# Substitutions in a nanobody against a yeast type II HSP40 co-chaperone

The target is a type II HSP40 co-chaperone from Saccharomyces cerevisiae.

Target sequence: SVKETKLYDLLGVSPSANEQELKKGYRKAALKYHPDKPTGDTEKFKEISEAFEILNDPQKREIYDQYGLEAARSGGPSFGP

Starting nanobody, numbered sequentially along the chain: QVQLQESGGGLVQPGGSLRLSCAASGSISKFNSMGWYRQTPGNQRELVATILSLDFTDYADSLKGRFTISRENAENTVYLQMNSLKPEDTAIYYCKYIHLDPNFDEYSYWGQGTQVTVSS

Predicted structure:
């Protein structure tokens, strides 16, 4: 199980999403909230971009799944002794 | 800070082709959106095409099939291939770059524009 689901929720995908599902979720969310669209939202777009950056990287995703968003933001190795 | 260098505009006959390029330099994020917009006098800028990370593309409906956006392997340069040009395509074409990384304070940048004129 995962510690939190915020990033998956931002992309509209399950925590069990595979690479293809992550990319499709990112595309849908990014196009919807793109700042130049009528439904655009710059802050949401930035959140979606961070979500994809973390989840699309297998190492960052594993850290996020186990330890949450703040751990994933710090790059993982900072959890060493 | 991102700098955009546009090129490729000019005068062309109806039915002709042009290839616009936009090179981005500076603090380039790994994930970004780049695109082309155009503007005629008295009108707002309108979307022509965008390309996102992983090369997802979006086009204005009226321009599908005639215009193609693409990105070089370096991901810092985008192109707009414009075929079968019509007088109505005459406009100033602007490149736009958007960071997809929340750590940037300034998240979008515009080029200075390049004139495309289709004259018969």
């Amino acid at each position: 199980s995962v510690k939190e689901t915020k990033l998956y929720d931002l992309l509209g995908v399950s925590p069990s999403a595979n690479e293809q599902e992550l990319k499709k979720g990112y595309r849908k969310a990014a196009l919807k909230y793109h700042p130049d669209k009528p439904t655009g939202d710059t802050e949401k777009f930035k959140e979606i971009s961070e979500a994809f950056e973390i989840l699309n990287d297998p190492q960052k995703r594993e850290i996020y799944d186990q330890y949450g968003l703040e751990a994933a933001r710090s790059g993982g190795p900072s959890f060493g002794p | 800070q991102v700098q955009l260098q546009e090129s490729g505009g000019g005068l062309v006959q109806p039915g002709g082709s042009l290839r616009l390029s936009c090179a981005a330099s500076g603090s380039i994020s790994k994930f970004n959106s780049m695109g082309w917009y155009r503007q005629t006098p008295g009108n707002q800028r309108e979307l022509v095409a965008t390309i996102l990370s992983l090369d997802f593309t979006d086009y204005a409906d009226s321009l599908k099939g005639r215009f193609t956006i693409s990105r070089e392997n370096a991901e810092n340069t985008v192109y707009l291939q414009m075929n079968s040009l019509k007088p109505e395509d005459t406009a100033i074409y602007y490149c736009k770059y958007i960071h997809l990384d929340p750590n940037f304070d300034e998240y979008s940048y515009w080029g200075q524009g390049t004139q495309v004129t289709v004259s018969s």

Every structure and outcome here is computed, so any statement about binding is a prediction rather than a measurement.

## p.Thr57Ala and p.His99Leu

Q: The starting nanobody has no reliable pose, so Thr57 in CDR2 and His99 in CDR3 have no assignable contacts. What happens when both become nonpolar?

A: The prediction is about level, and the starting design remains the current lead. Ala57 only grazes target Arg27 and Leu31, while Leu99 finds no consistent partner.

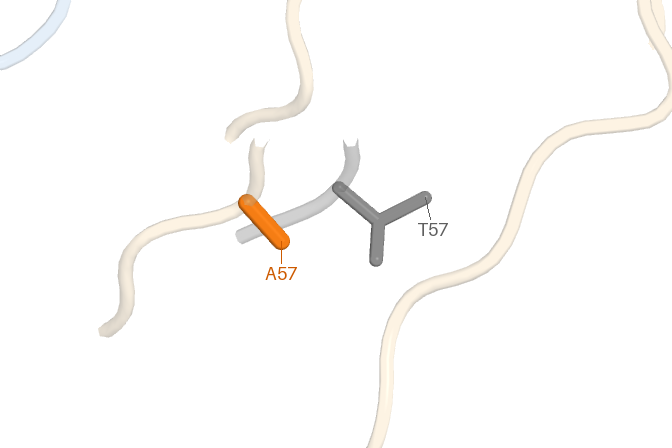
The p.Thr57Ala site, with the old side chain gray and the new one orange; target residues, blue in these close-ups, are too distant to appear. The close-ups each come from a single predicted structure, whose polar contacts are dashed; a bond that most other predictions lack is treated as absent in the text.

## p.Ser53Leu and p.Asp58Tyr

Q: Do larger side chains at CDR2 residues Ser53 and Asp58, neither with a defined partner, make a difference?

A: Little changes in silico, and neither is kept. The nanobody still lacks a dependable pose.

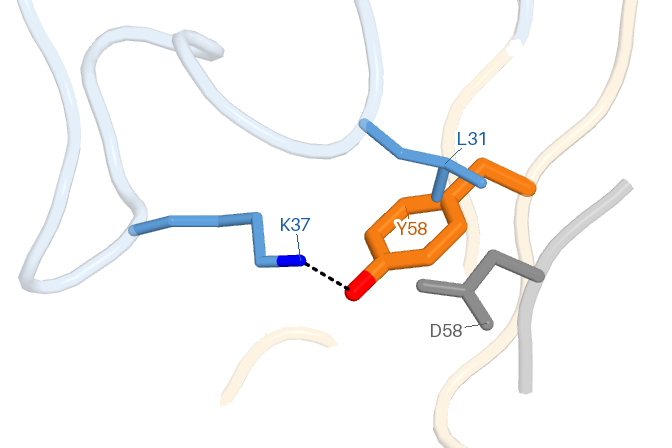
The p.Asp58Tyr site with target Leu31 and Lys37.

## p.Phe56Glu and p.Lys96Tyr

Q: Phe56 in CDR2 becomes acidic and Lys96 in CDR3 aromatic, both with unknown starting contacts. How does the variant fare?

A: It underperforms in silico and is dropped. With no trustworthy pose, contacts cannot explain why.

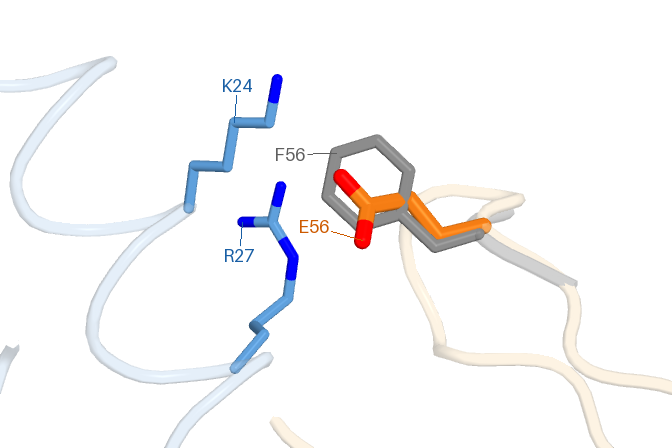
The p.Phe56Glu site with target Lys24 and Arg27, the old binder overlaid on the new pose.

## p.Lys30Arg and p.Phe31Met

Q: Lys30 and Phe31 in CDR1 have no established partners. What follows from reshaping them while keeping one positive and the other hydrophobic?

A: The variant roughly ties with the current lead and is set aside. Its placement remains uncertain.

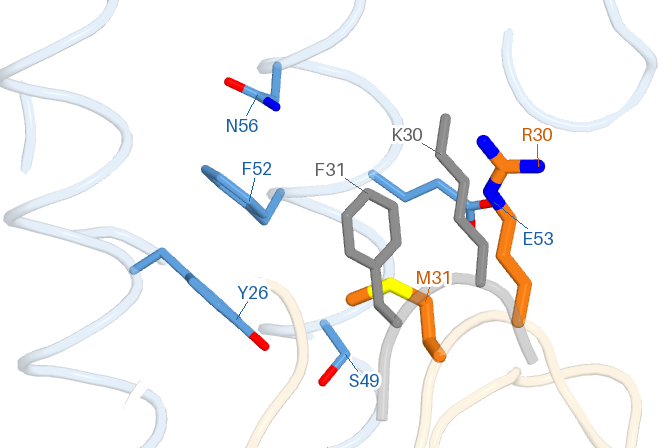
The p.Lys30Arg and p.Phe31Met sites with target Tyr26, Ser49, Phe52, Glu53 and Asn56.

## p.Leu54Pro

Q: What does proline do in place of CDR2 Leu54, whose contacts are unresolved?

A: It comes out behind in the prediction, so leucine stays. Proline may restrict the loop unfavorably, though there is no reliable pose to check this against.

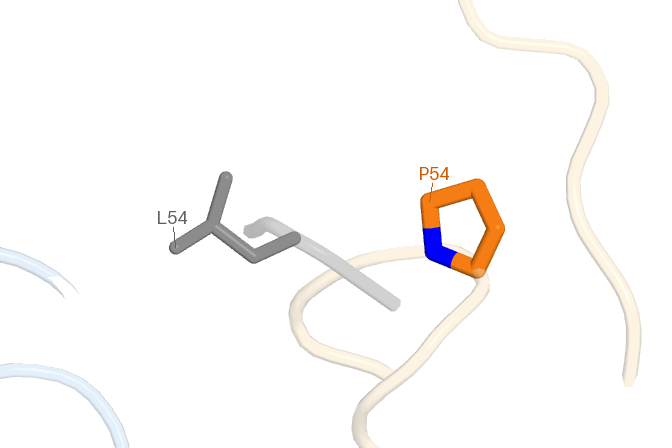
The p.Leu54Pro site, the old binder overlaid on the new pose, with no target residue near enough to draw.

## p.Tyr107Gln

Q: Tyr107 in CDR3, also without a defined partner, trades its ring for an amide. Does it matter?

A: The result is essentially unchanged, and the pose is still unsettled. Tyrosine stays.

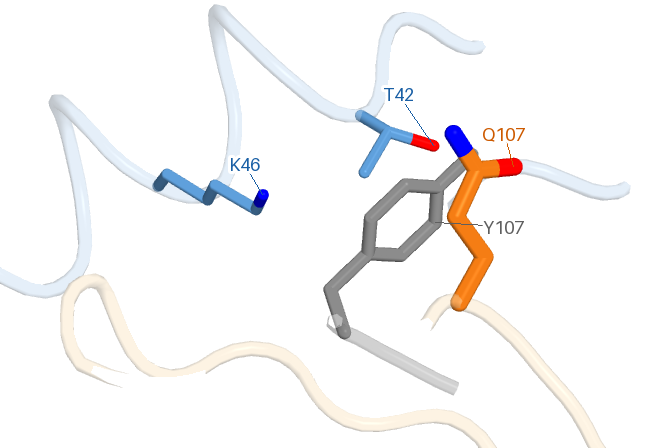
The p.Tyr107Gln site with target Thr42 and Lys46.

## p.Glu106Leu

Q: Glu106 in CDR3 has no assignable contacts. What happens when this acid becomes a hydrophobic leucine?

A: The modelled interface improves, making this variant the current lead. It now has a credible pose, with Leu106 against target Phe45 and Lys46. The aromatic ring and the lysine's hydrocarbon stem probably suit leucine better than a carboxylate, which is costly to bury.

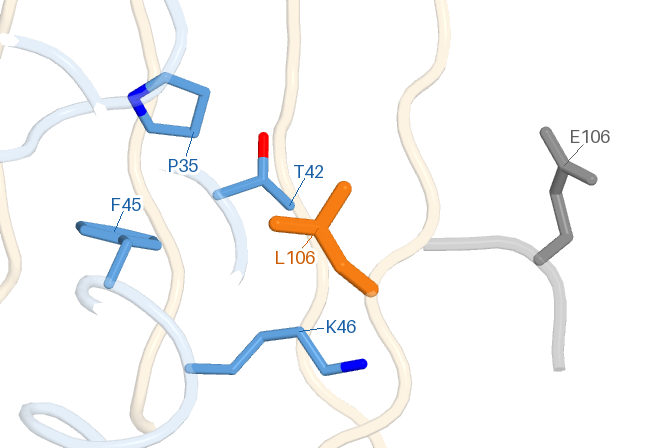
The p.Glu106Leu site with target Pro35, Thr42, Phe45 and Lys46, the old binder overlaid on the new pose.

## p.Leu106Pro

Q: Binder Leu106 rests against target Phe45 and Lys46. How does proline compare?

A: Proline underperforms in silico and is discarded. Pro106 meets target Thr42 instead; binder Leu100 picks up target Phe45, and binder Phe104 loses target Glu50. The compact ring probably lacks leucine's reach and may shift the loop.

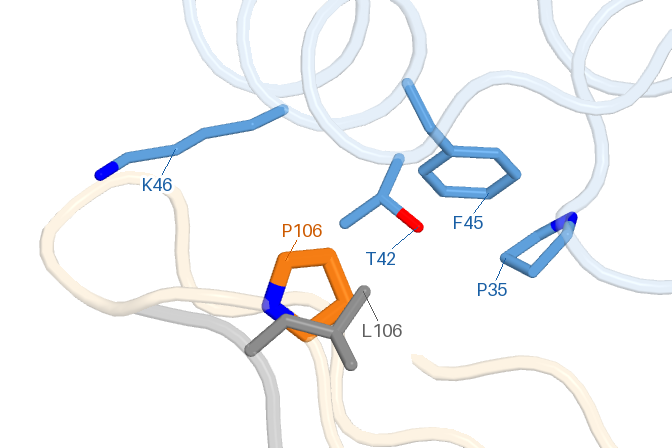
The p.Leu106Pro site with target Pro35, Thr42, Phe45 and Lys46.

## p.Asp58Trp and p.Leu106Glu

Q: Binder Asp58 lies against target Leu31 and Lys37, forming a salt bridge with the latter, while Leu106 covers target Phe45 and Lys46. What if the first becomes tryptophan and the second reverts to glutamate?

A: The variant comes out far behind in the prediction and is dropped. Its pose becomes uncertain. The reversion could account for this, although losing the salt bridge may contribute.

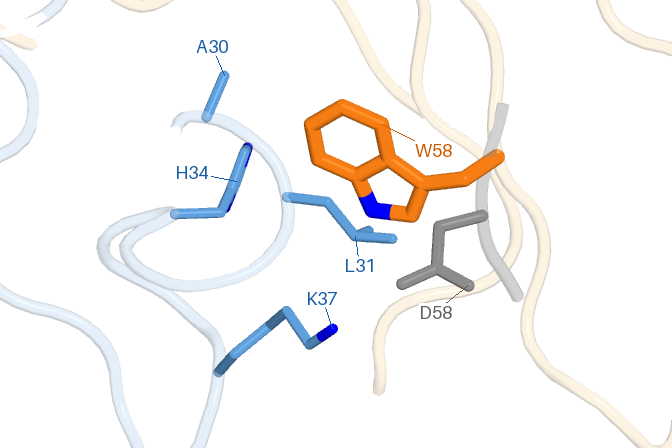
The p.Asp58Trp site with target Ala30, Leu31, His34 and Lys37.

## p.Phe31Met and p.Asp55Gly

Q: Neither Phe31 in CDR1 nor Asp55 in CDR2 touches the target consistently. What do methionine and glycine do here?

A: Together they outperform the current lead in silico, and both carry forward. Met31 nestles against target Tyr26, Ser49 and Glu53, while Gly55 has no stable partner. Binder Leu54 exchanges target Lys23 for Tyr26, and binder Lys30 loses its salt bridge to target Glu53. Flexible methionine may fit this helical surface, and glycine may let CDR2 adjust, but their contributions cannot be separated.

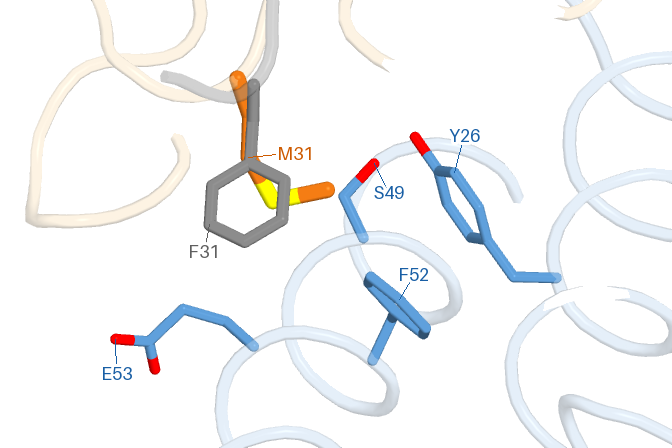
The p.Phe31Met site with target Tyr26, Ser49, Phe52 and Glu53.

## p.Phe56Leu and p.Leu106Ile

Q: Binder Phe56 contacts target Tyr26 and Arg27, and Leu106 now contacts target Thr42, Phe45 and Lys46. How do other hydrophobic shapes fare?

A: The modelled interface deteriorates sharply, and the pair is rejected. No reliable pose remains. Shape seems to matter beyond hydrophobicity, whether through the lost ring, the shifted branch or both.

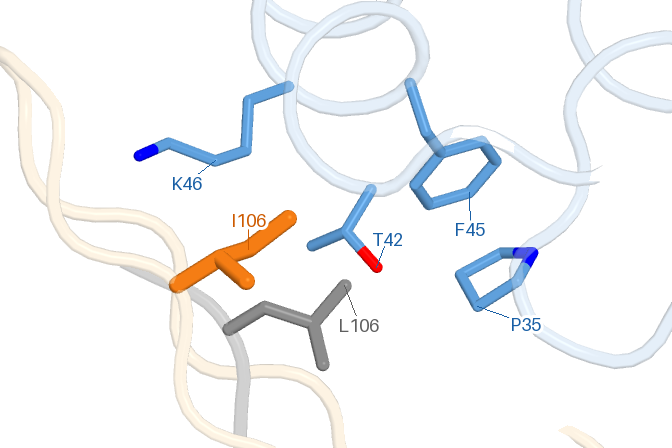
The p.Leu106Ile site with target Pro35, Thr42, Phe45 and Lys46.

## p.Leu54Phe and p.Leu100Phe

Q: Leu54 in CDR2 sits against target Tyr26 and Phe52, and Leu100 in CDR3 against target Phe45. What if both become aromatic?

A: The variant falls far behind in the prediction, so both leucines stay. Phe54 retains only target Phe52, Phe100 reaches target Phe45, Lys46 and Ser49, and binder Phe56 gains target Lys23. Added contacts need not mean a better fit: the rings may crowd the interface, or losing target Tyr26 from binder position 54 may be costly.

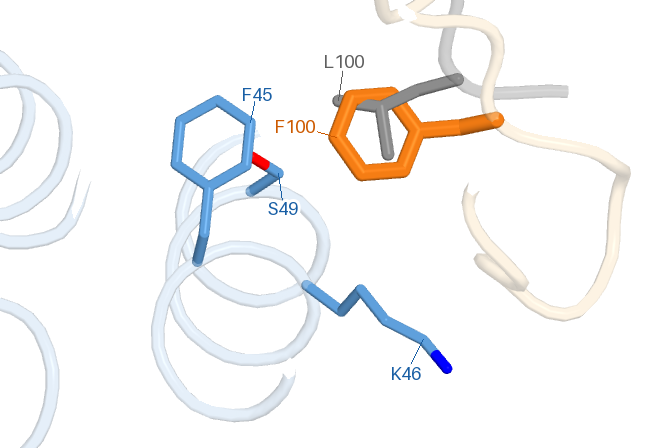
The p.Leu100Phe site with target Phe45, Lys46 and Ser49.

## p.Ser33Asn

Q: Ser33 in CDR1 hydrogen-bonds to target His34. What is the effect of a larger polar side chain?

A: Asparagine underperforms by a wide margin in silico and is not kept. It loses the hydrogen bond and merely brushes target Tyr26 and Phe45. Binder Phe56 gains target Lys23, while binder Lys96 loses its packing against target Asp36. This spot probably needs serine's short reach.

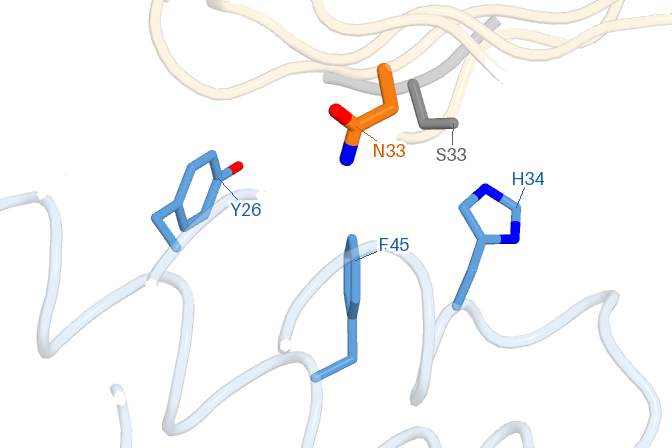
The p.Ser33Asn site with target Tyr26, His34 and Phe45.

## p.Ser33Leu and p.Phe56Tyr

Q: Binder Ser33, paired with target His34, loses its hydroxyl, while binder Phe56, against target Tyr26 and Arg27, gains one. What results?

A: The modelled interface deteriorates greatly, and the current lead stands. The variant cannot be placed reliably. Leucine's side chain cannot make serine's hydrogen bond, a plausible cause, but tyrosine's share is unknown.

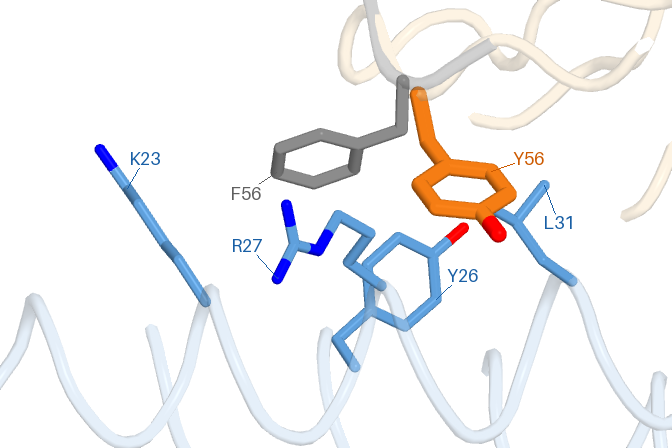
The p.Phe56Tyr site with target Lys23, Tyr26, Arg27 and Leu31, the variant overlaid on the earlier pose.

## p.Thr57Ala and p.His99Leu

Q: In the current lead, Thr57 grazes target Leu31 and His99 has no consistent partner. How does this earlier pair of substitutions behave now?

A: It comes out ahead in the prediction and joins the current lead. Ala57 still only grazes target Leu31, and Leu99 lacks a steady partner. Binder Leu100 gains target Ser49, while binder Lys96 loses packing against target Asp36. Direct contacts do not explain the gain; an effect on loop shape may matter only once a pose is established.

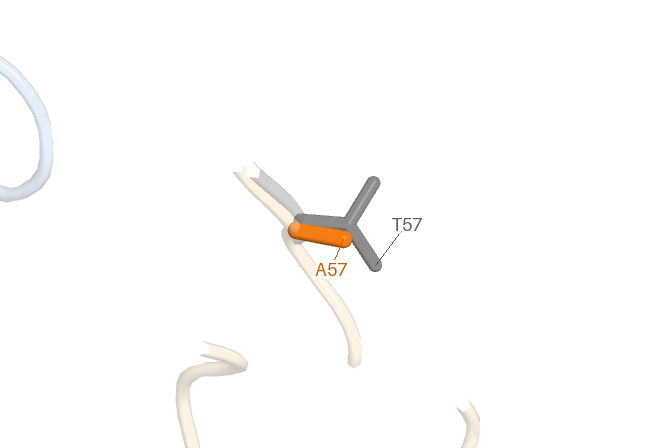
The p.Thr57Ala site, with no target residue near enough to draw.

## p.Ile98Ser and p.Phe104Glu

Q: In CDR3, Ile98 lightly touches target His34 and Asp36, and Phe104 lies across target Ser49, Glu50 and Glu53. What do polar replacements do?

A: They heavily underperform in silico and are dropped. No dependable pose survives. Glu104 would plausibly be repelled by the target's glutamates, although Ser98 could also unsettle the loop.

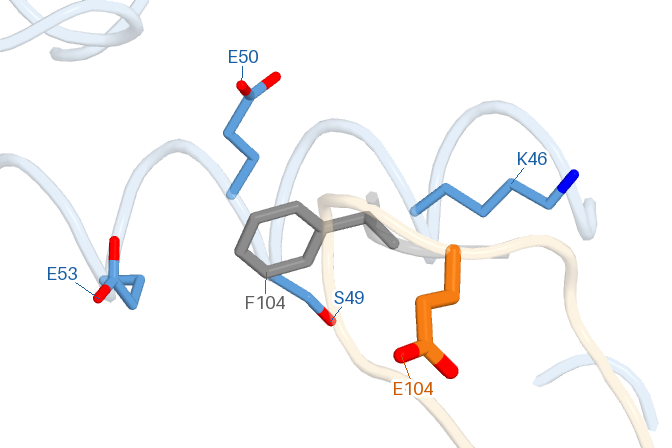
The p.Phe104Glu site with target Lys46, Ser49, Glu50 and Glu53, the variant overlaid on the earlier pose.

## p.Ala57Met and p.Leu106Arg

Q: Binder Ala57 skims target Leu31, and Leu106 rests on target Thr42, Phe45 and Lys46. How do longer side chains fare, one of them positive?

A: The prediction puts this variant far behind, and it is discarded. Its pose is unresolved. Arg106 would bring positive charge to a nonpolar patch beside target Lys46, a likely penalty, though Met57 may contribute.

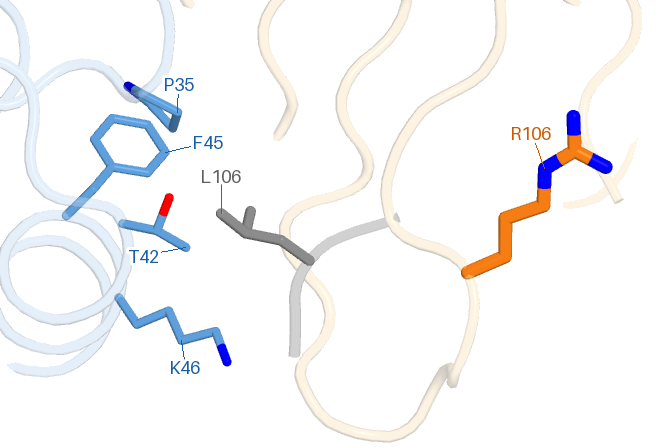
The p.Leu106Arg site with target Pro35, Thr42, Phe45 and Lys46, the variant overlaid on the earlier pose.

## What the target wants from a binder

The best design carries p.Phe31Met, p.Asp55Gly, p.Thr57Ala, p.His99Leu and p.Glu106Leu. It far outperforms the start in silico, and its interface is predicted with moderate confidence.

Final sequence: QVQLQESGGGLVQPGGSLRLSCAASGSISKMNSMGWYRQTPGNQRELVATILSLGFADYADSLKGRFTISRENAENTVYLQMNSLKPEDTAIYYCKYILLDPNFDLYSYWGQGTQVTVSS

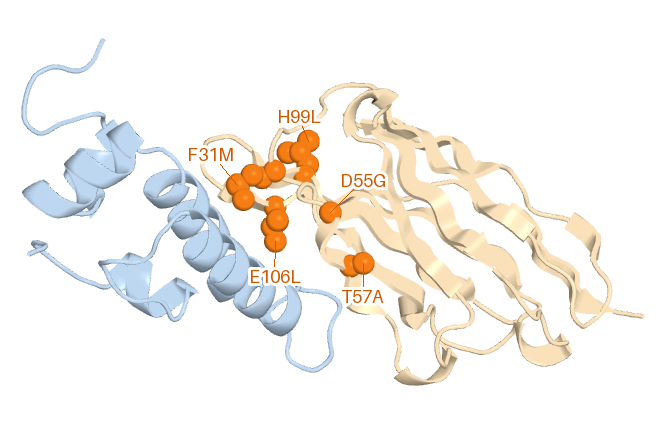
The whole final complex, with the target pale blue, the binder pale orange and side chains that differ from the start as orange spheres.

The predictions favor well-fitted hydrophobic side chains against the target's helices. The clearest case is binder Leu106 on target Thr42, Phe45 and Lys46. Binder Met31, Leu52, Leu54 and Phe56 gather around target Tyr26, while binder Leu100 and Phe104 cover target Ser49.

Beside this packing, the models favor matched polar partners. Binder Ser33 hydrogen-bonds to target His34, with binder Thr50 alongside, and framework Tyr37 hydrogen-bonds to target Asp36. Binder Lys96, Asp58 and Asp105 form salt bridges with target Asp36, Lys37 and Lys46, respectively.

The predictions disfavor enlarging binder Ser33, placing proline at 54 or 106, and putting charge at 106. Paired substitutions also argue, less directly, against an acid at 104, replacing Phe56, or adding rings at both 54 and 100. Substitutions that look neutral before a pose emerges can be worth testing again afterward.